Side-chain edits in a minibinder against a Thalassobacillus transposase

The target was Transposase InsO and inactivated derivatives, from Thalassobacillus.

Target sequence: MRNRIWELYEAFDHRFGYRRIQDELIRQDQWKVNHKKVYRLMDEMNLKAKIRRKRSTKLRMKKVMKPYIADNVLEQNFQAEKPNEKWVTDITYIIVGQEHRYLSTIMDLYTKEIIAYQISDSYDLTFVLDTVKEAVHKEKDAMGPPILHSDRGAQYTSEDYHNILADHHITPSMSGKGNCFDNACIESFFSHLKVEALYYYPIADIDEAQRITEEYIYFYNHQRAQRKLNRLTPVEYRNQAVA

Starting binder, 63 residues: GFFMSKKEMIKNALNMIDTLEAYYQKEMSEEEIEEILKKVKEMYDDGSSLKEIMDYIIQFAQR

Here is the predicted structure of the unmutated complex.
């Protein structure tokens, strides 16, 4: 058991604490082991997960944004029943020192997979449109047109954005007045990216941050099992659904 | 080229604050966040660009 705990800890770049190591022991090795035993063994072996800071920005955003919230076309229905039914998109910042870049992502709400992303030096329309084109290209053989949910950001209200969605039979949806910004899954992904991958260790420059982001998206999709996905990774969960 | 709403600018400011908290591994206080957002609203009303506002927030976090 100790050797297997060490192998899992190393294989996942020290990102897994005792609860997640327990989950992998159950999933991959079919061991029935309680979390207290895994915790004790990891403590004796001096194996600790990378520290993750608590995030409170979602609560602050709800408090500050309350007067500006508009109606939600999804009507708080973010449950999807199949891949490529409902997508969500958002933008976040990546910084190193005085430099920053923008990350645009599209997430499938059924699989929780990051199906497309673009990183840009410019907060413009181009990288948002390219993110949509990437998602469409990846899913070109998939059945059914998705709903793509966003906030009411300037990029998402543009004519070009709506034209590309219409050309690919994608129905736009936007956050509504009176509702919280309910992009919880994509915001959780951004938080994990920053806390677990980007800013745990010092980063040399913005190009390194971009490489780490790309590596983390692969890890998230292919290696990071989630309890809400029946302890499967996003890609495993998608493969099960389309088989 | 975009005309960003005040609401969108406040969202971008909060997103930058979240990013800076991760980068410095230090949470900003409610008082610091209130100060930043007050200045962001003033800068927006005065016609400041996204870049100018983000630069202010980055400089604030470096104090």
């Amino acid at each position: 058991m100790r050797n297997r705990i060490w192998e899992l800890y190393e294989a996942f770049d020290h990102r897994f604490g005792y609860r997640r190591i327990q989950d992998e022991l159950i999933r991959q090795d079919q061991w029935k082991v309680n979390h207290k035993k895994v915790y004790r063994l990891m403590d004796e072996m001096n194996l600790k997960a990378k520290i993750r800071r608590k995030r409170s920005t979602k609560l602050r955003m709800k408090k500050v944004m309350k007067p500006y919230i508009a109606d939600n076309v999804l009507e708080q229905n973010f449950q999807a029943e199949k891949p490529n039914e409902k997508w969500v998109t958002d933008i976040t910042y990546i910084i190193v020192g005085q430099e920053h870049r923008y990350l645009s992502t599209i997430m499938d709400l059924y699989t929780k997979e990051i199906i497309a992303y673009q990183i840009s030096d410019s907060y413009d329309l181009t990288f948002v449109l390219d993110t949509v084109k990437e998602a469409v290209h990846k899913e070109k053989d998939a059945m059914g047109p998705p709903i793509l949910h966003s906030d009411r950001g300037a990029q998402y209200t543009s004519e070009d954005y709506h034209n590309i969605l219409a050309d690919h039979h994608i129905t736009p949806s936007m956050s509504g007045k009176g509702n919280c910004f309910d992009n919880a899954c994509i915001e959780s992904f951004f938080s994990h990216l920053k806390v677990e991958a980007l800013y745990y260790y010092p980063i040399a420059d913005i190009d390194e941050a971009q490489r780490i982001t790309e590596e983390y998206i692969y890890f998230y999709n292919h290696q990071r099992a989630q309890r809400k996905l029946n302890r499967l990774t996003p890609v495993e969960y998608r493969n099960q659904a389309v088989a | 080229g975009f005309f960003m709403s005040k609401k969108e600018m406040i969202k971008n400011a909060l997103n930058m604050i979240d990013t800076l908290e991760a980068y410095y591994q230090k949470e900003m206080s409610e008082e610091e966040i209130e100060e930043i957002l007050k200045k962001v609203k003033e800068m927006y009303d005065d016609g400041s660009s996204l870049k100018e506002i983000m630069d202010y927030i980055i400089q604030f976090a470096q104090r």

All structures and binding outcomes described here were predicted by computation, and none was measured.

In the first trial, T19Y in the binder's first helix was predicted to be strongly unfavorable. Threonine had rested against target Y93 and I95 and hydrogen-bonded to target K194. The variant could not be placed reliably on the target, possibly because the ring was too bulky for this site. The starting design remained the template.

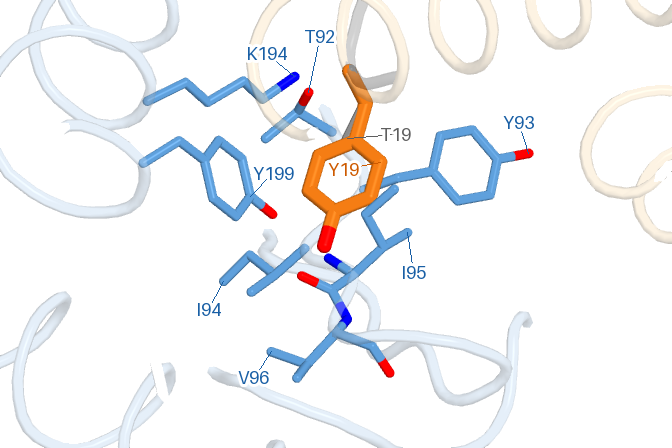
T19Y overlaid on the earlier pose near target Y93, I95 and K194, with the old side chain gray, the new one orange and target residues blue. Each close-up shows one of several predicted models, with close polar atoms joined by dashes; the text goes by what most predictions agree on, which may be fewer bonds.

Within the binder, F3K/E21A greatly decreased predicted affinity. F3, in the N-terminal loop, had only grazed target A154, while E21, in the first helix, had formed a salt bridge with target R60 that alanine cannot make. No dependable pose emerged, and the two edits could not be separated.

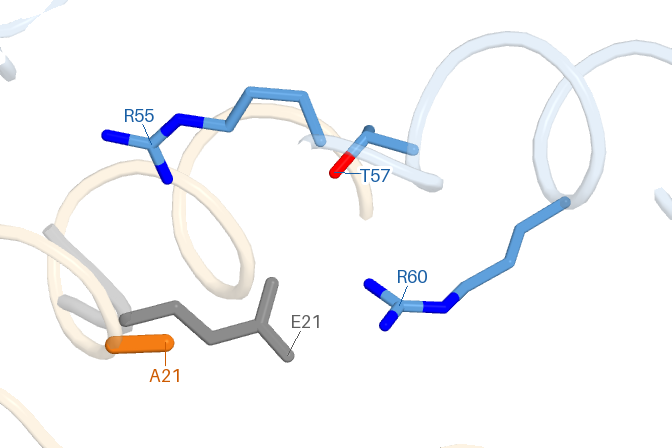
E21A overlaid on the earlier pose, beside target R55, T57 and R60.

The modelled effect of N15K/L50H was a large improvement. In the first helix, N15 had simply touched target Y93. Lysine kept that contact, formed salt bridges with target D90 and D151, and hydrogen-bonded to the backbone of target I91, while binder K11 lost its bridge to D90. In the third helix, L50 had lain against target Y123; histidine added contact with target Y93 and Y102 and a hydrogen bond to Y93. A cation beside aspartates and a polar ring among tyrosines were both plausible gains, and the pair became the template.

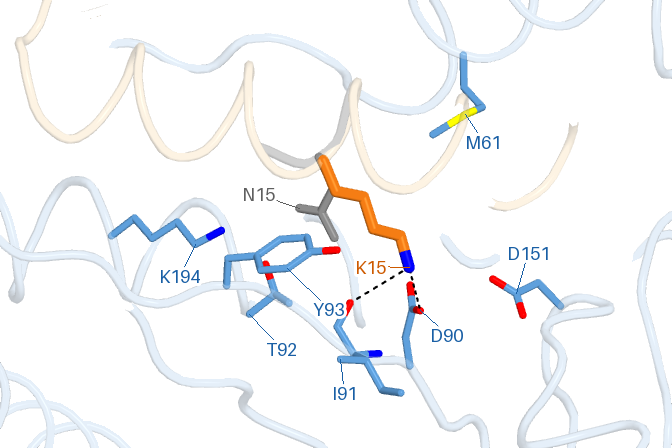
N15K among target D90, I91, Y93 and D151.

Under K11R/T19L, both in the first helix, expected affinity fell sharply. Arginine kept the salt bridge to target D151 but exchanged contact with target M61 and M65 for C180. Leucine kept threonine's neighbors without its hydrogen bond to target K194, and binder K15 lost its bond to the target I91 backbone. As with T19Y, the result fitted a need for a small polar residue at 19, although K11R may have contributed.

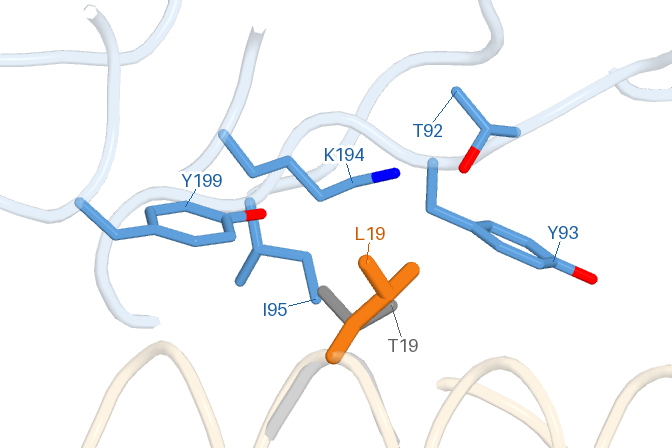
T19L near target Y93, I95 and K194, with the old binder overlaid on the new pose.

I17F/D18F, also in the first helix, was computed to be unfavorable. Residue 17 only brushed target R60 before and after. At 18, a hydrogen bond to target T57 gave way to ring contacts with target R60, M61 and V64, while binder K7 and I10 drew away from target M65. The new contacts apparently did not offset the losses.

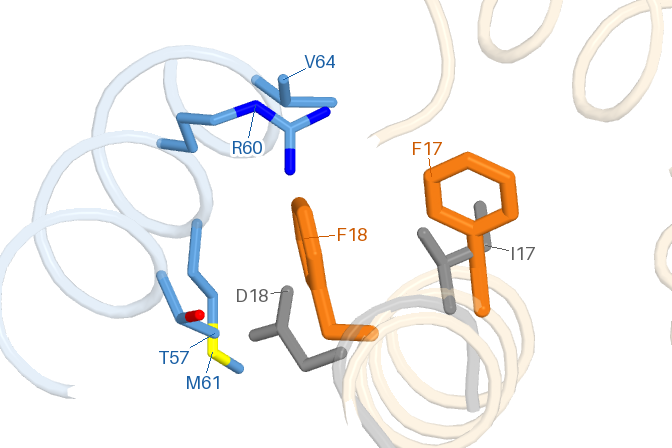
I17F/D18F beside target T57, R60, M61 and V64.

The E8I/E21G edits, in the same helix, left predicted affinity about the same and were not kept. Isoleucine lay against target R152 and G153 but lost glutamate's hydrogen bond to the target A154 backbone. Glycine gave up the salt bridge to target R60. Unless the edits compensated for each other, that bridge mattered little, which cast suspicion on F3K in the second trial.

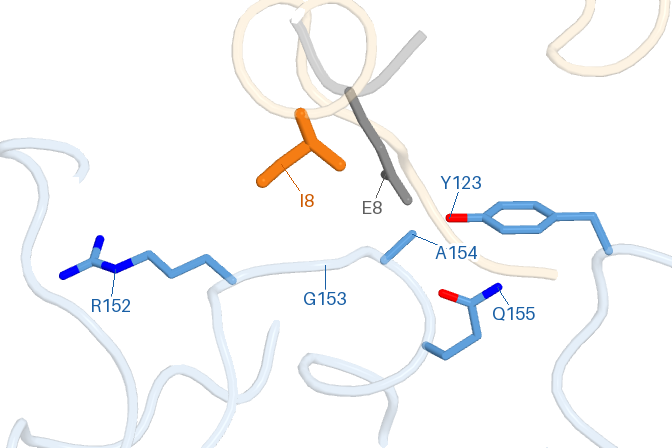
E8I beside target R152, G153 and A154.

The predicted effect of H50V, in the third helix, was a large reduction in binding. Histidine had engaged target Y93, Y102 and Y123, whereas valine scarcely reached Y102. It was probably too short to span these tyrosines, and it could not hydrogen-bond to Y93.

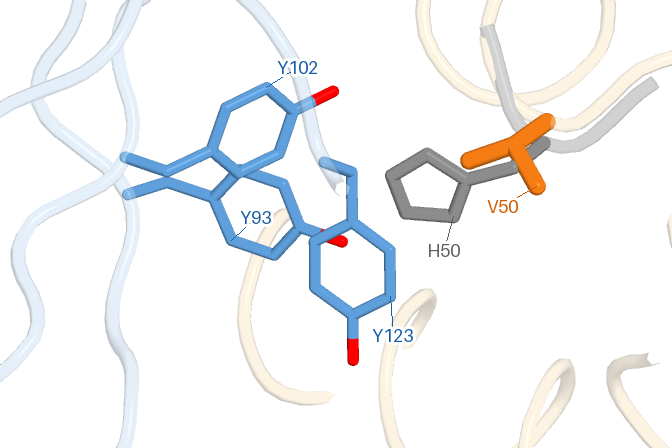
H50V among target Y93, Y102 and Y123.

Under D18F alone, modelled affinity held steady, and the template was unchanged. Phenylalanine traded the hydrogen bond to target T57 for contact with target T57, R60 and M61. The earlier loss with I17F/D18F therefore seemed to come from I17F or from the combination.

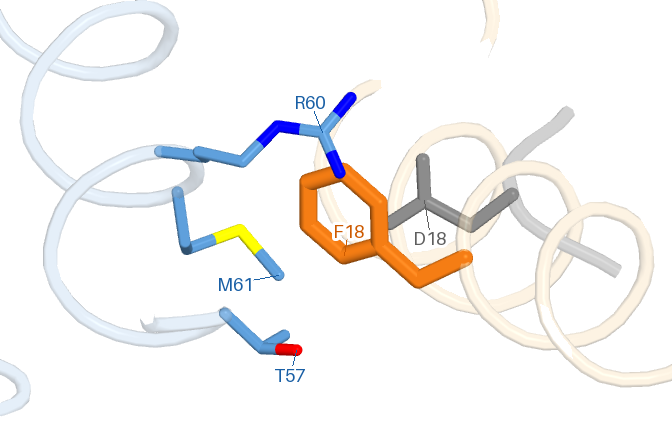
D18F beside target T57, R60 and M61.

E8N, in the first helix, was predicted to be favorable. Glutamate had hydrogen-bonded to the backbone of target A154; asparagine bonded to the backbone of target R152 and still touched A154. Binder F2 also regained contact with target L125. A short neutral amide may have fitted this loop, close to target D151, better than a longer acid. The edit was carried into the template.

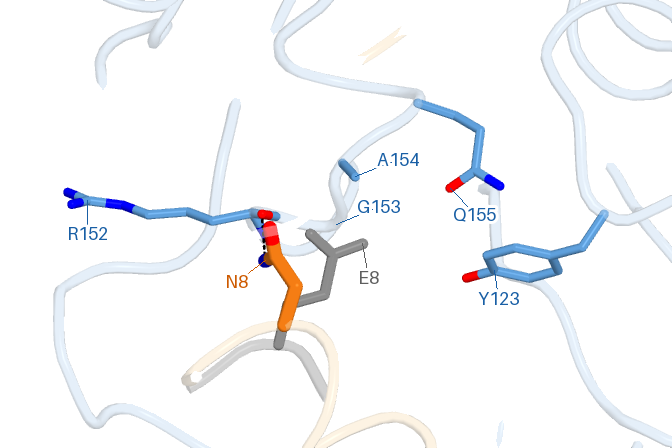
E8N beside target R152, G153 and A154.

In the third helix, Q59E did not appreciably alter expected affinity and was not retained. Glutamine had made only glancing contact with target Q98, and glutamate made no lasting contact, as might be expected of a peripheral position.

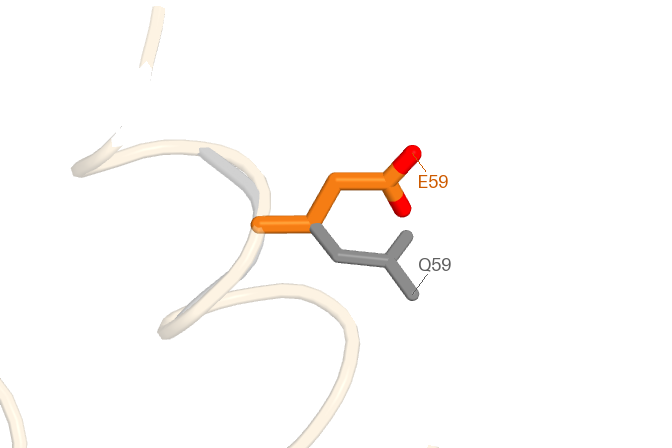
Q59E, with the old binder overlaid on the new pose and no target residue close enough to draw.

Relative to the template, the computed effect of Y23F, in the first helix, was a reduction in binding. The ring still met target I95 and Y199, but the hydrogen bond to the target G97 backbone and the contact with target V96 disappeared. The hydroxyl thus appeared to secure the ring against this part of the target.

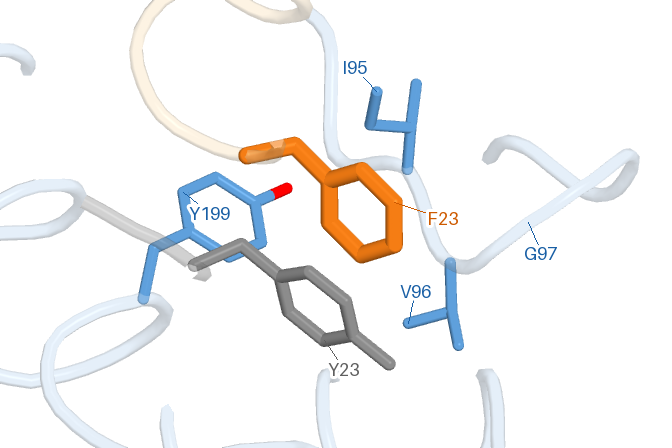
Y23F near target I95, V96, G97 and Y199.

Under K7L/K11P, predicted affinity dropped steeply. Position 7 had no persistent target contact with either side chain. Proline removed the salt bridge from K11 to target D151 and, lacking a backbone amide hydrogen, may have distorted the first helix. Binder F2, M4 and N8 also lost contacts. Proline was the likelier cause, though it was not tried alone.

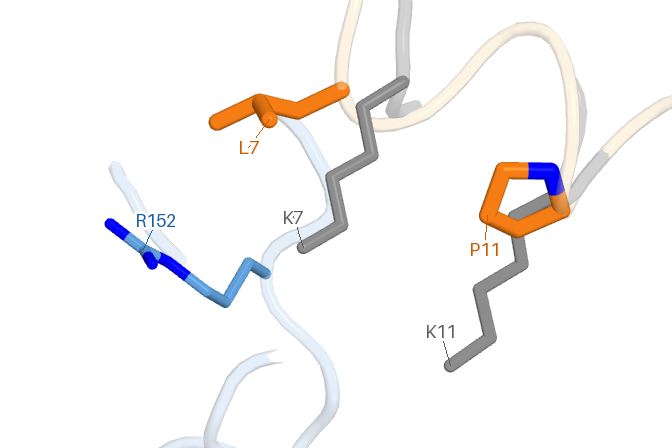
K7L/K11P near target R152, with the old binder overlaid on the new pose.

M4K, in the N-terminal loop, was modelled as strongly unfavorable. Methionine had leaned on target Y123, whereas lysine only skimmed target R152, and binder F2 lost target Y123, D124 and L125. A charge in place of a hydrophobic side chain, near an arginine, seemed to dislodge the loop.

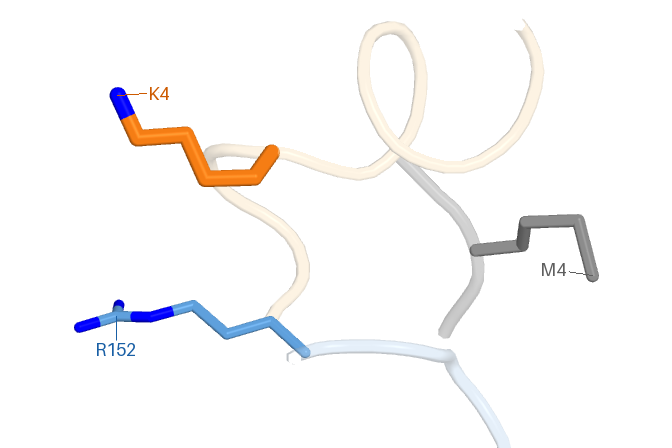
M4K near target R152, with the old binder overlaid on the new pose.

Together, F3Y/I58Y greatly lowered the binder's predicted affinity. Loop residue 3 remained marginal to target A154. In the third helix, I58 had contacted target Q98 and H100; tyrosine hydrogen-bonded to the target G97 backbone but left H100. Binder M16 also lost H100, and binder Q62 lost its hydrogen bond to Q98. The larger ring may have disturbed this region, but F3Y could not be excluded.

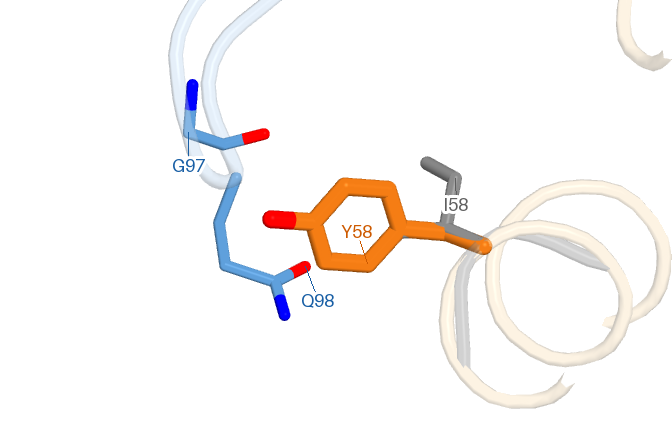
I58Y beside target G97 and Q98, with the old binder overlaid on the new pose.

The expected effect of M16I, in the first helix, was neutral, and methionine was retained. Isoleucine kept contact with target Y93 but not with target I95 or H100. Binder M54 now reached H100, perhaps making up some of the difference.

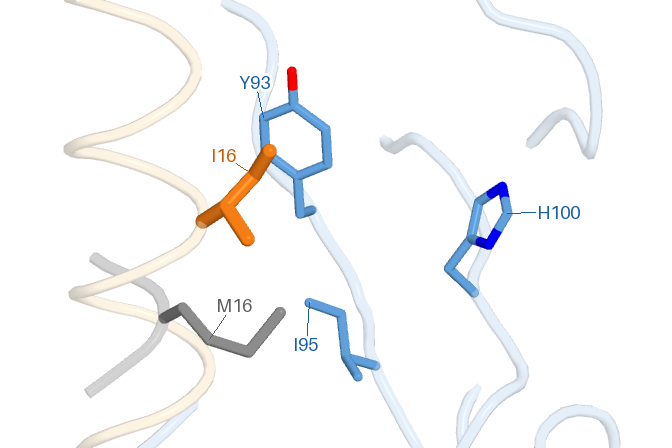
M16I near target Y93, I95 and H100.

Under F3L/H50R, computed affinity went down markedly. Leucine, like phenylalanine, hardly met target A154. Arginine stayed against target Y102 and Y123 and hydrogen-bonded to Y102, but lost target Y93, as did binder M54. This suggested that hydrogen bonding elsewhere could not replace histidine's hold on Y93, although F3L may have shared responsibility.

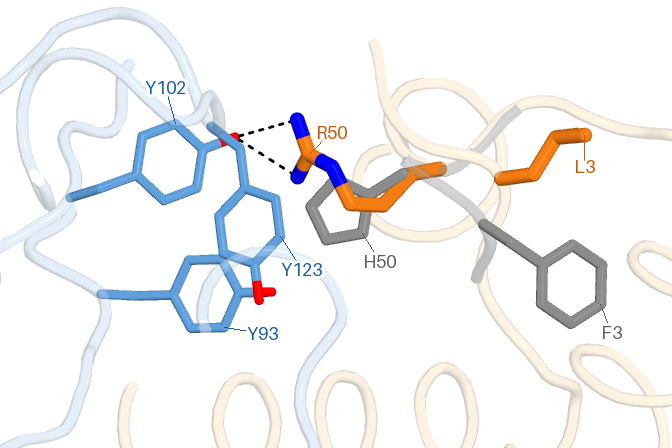
F3L/H50R with target Y93, Y102 and Y123, the old binder overlaid on the new pose.

K15D/Q25E was predicted to be highly unfavorable. Aspartate still touched target Y93 but lost the salt bridges to target D90 and D151, which would be expected to repel it, and the bond to the target I91 backbone. In the loop after the first helix, glutamate lost glutamine's hydrogen bond to the target Y199 backbone. Charge reversal was the more obvious explanation, but neither edit was isolated.

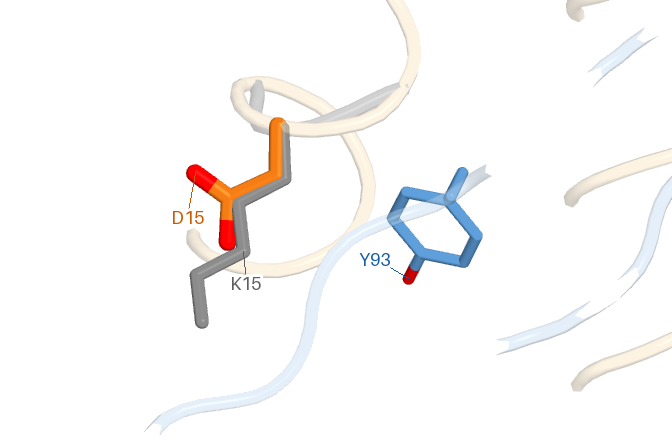
K15D beside target Y93, with the old binder overlaid on the new pose.

Within the binder, H50L, which restored the starting residue, decreased predicted affinity. Leucine retained target Y123 but lost target Y102 and Y93, including the hydrogen bond. Binder N12 bonded to Y93 instead, without rescuing the design. Histidine therefore contributed in its own right, and the milder loss than with valine fitted leucine's longer reach.

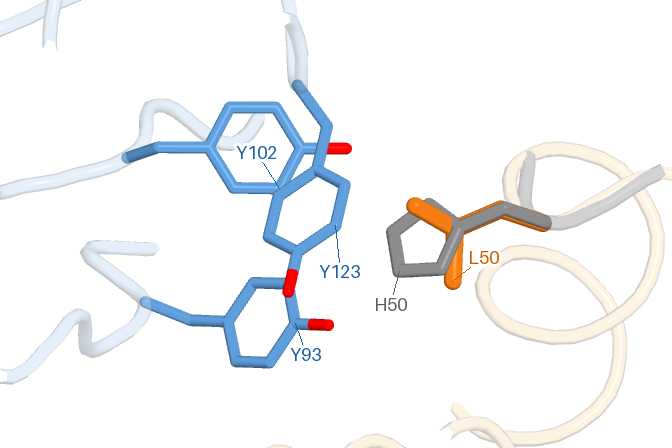
H50L among target Y93, Y102 and Y123.

The best design carried E8N/N15K/L50H. It was predicted to bind far better than the starting design, with a confidently modelled interface.

Final sequence: GFFMSKKNMIKNALKMIDTLEAYYQKEMSEEEIEEILKKVKEMYDDGSSHKEIMDYIIQFAQR

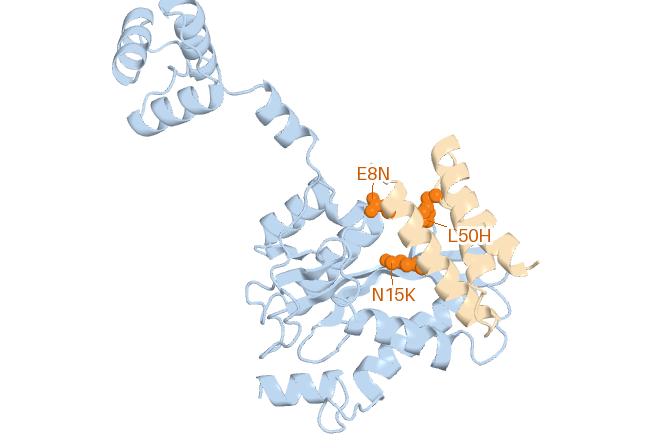
The final complex, with the target pale blue, the binder pale orange and the side chains that differ from the start as orange spheres.

Overall, the predictions favored histidine at binder position 50, reaching target Y93, Y102 and Y123, and asparagine at 8, bonding to the target R152 backbone. They also favored lysines at 11 and 15 facing the acidic patch of target D90 and D151, although these were only edited alongside other positions. A hydrophobic M4 against target Y123 appeared to hold binder F2 in place. Along target Y93 to G97, the preferred residues were a small polar T19, bonded to target K194, and Y23 with its hydroxyl. Binder positions 16, 18, 59 and probably 21 tolerated the neutral edits described. The predictions argued against lysine at 4, tyrosine at 19, phenylalanine at 23 and valine or leucine at 50, and, less directly from paired edits, against proline at 11, an acid at 15, arginine at 50 and a bulky ring at 17 or 58.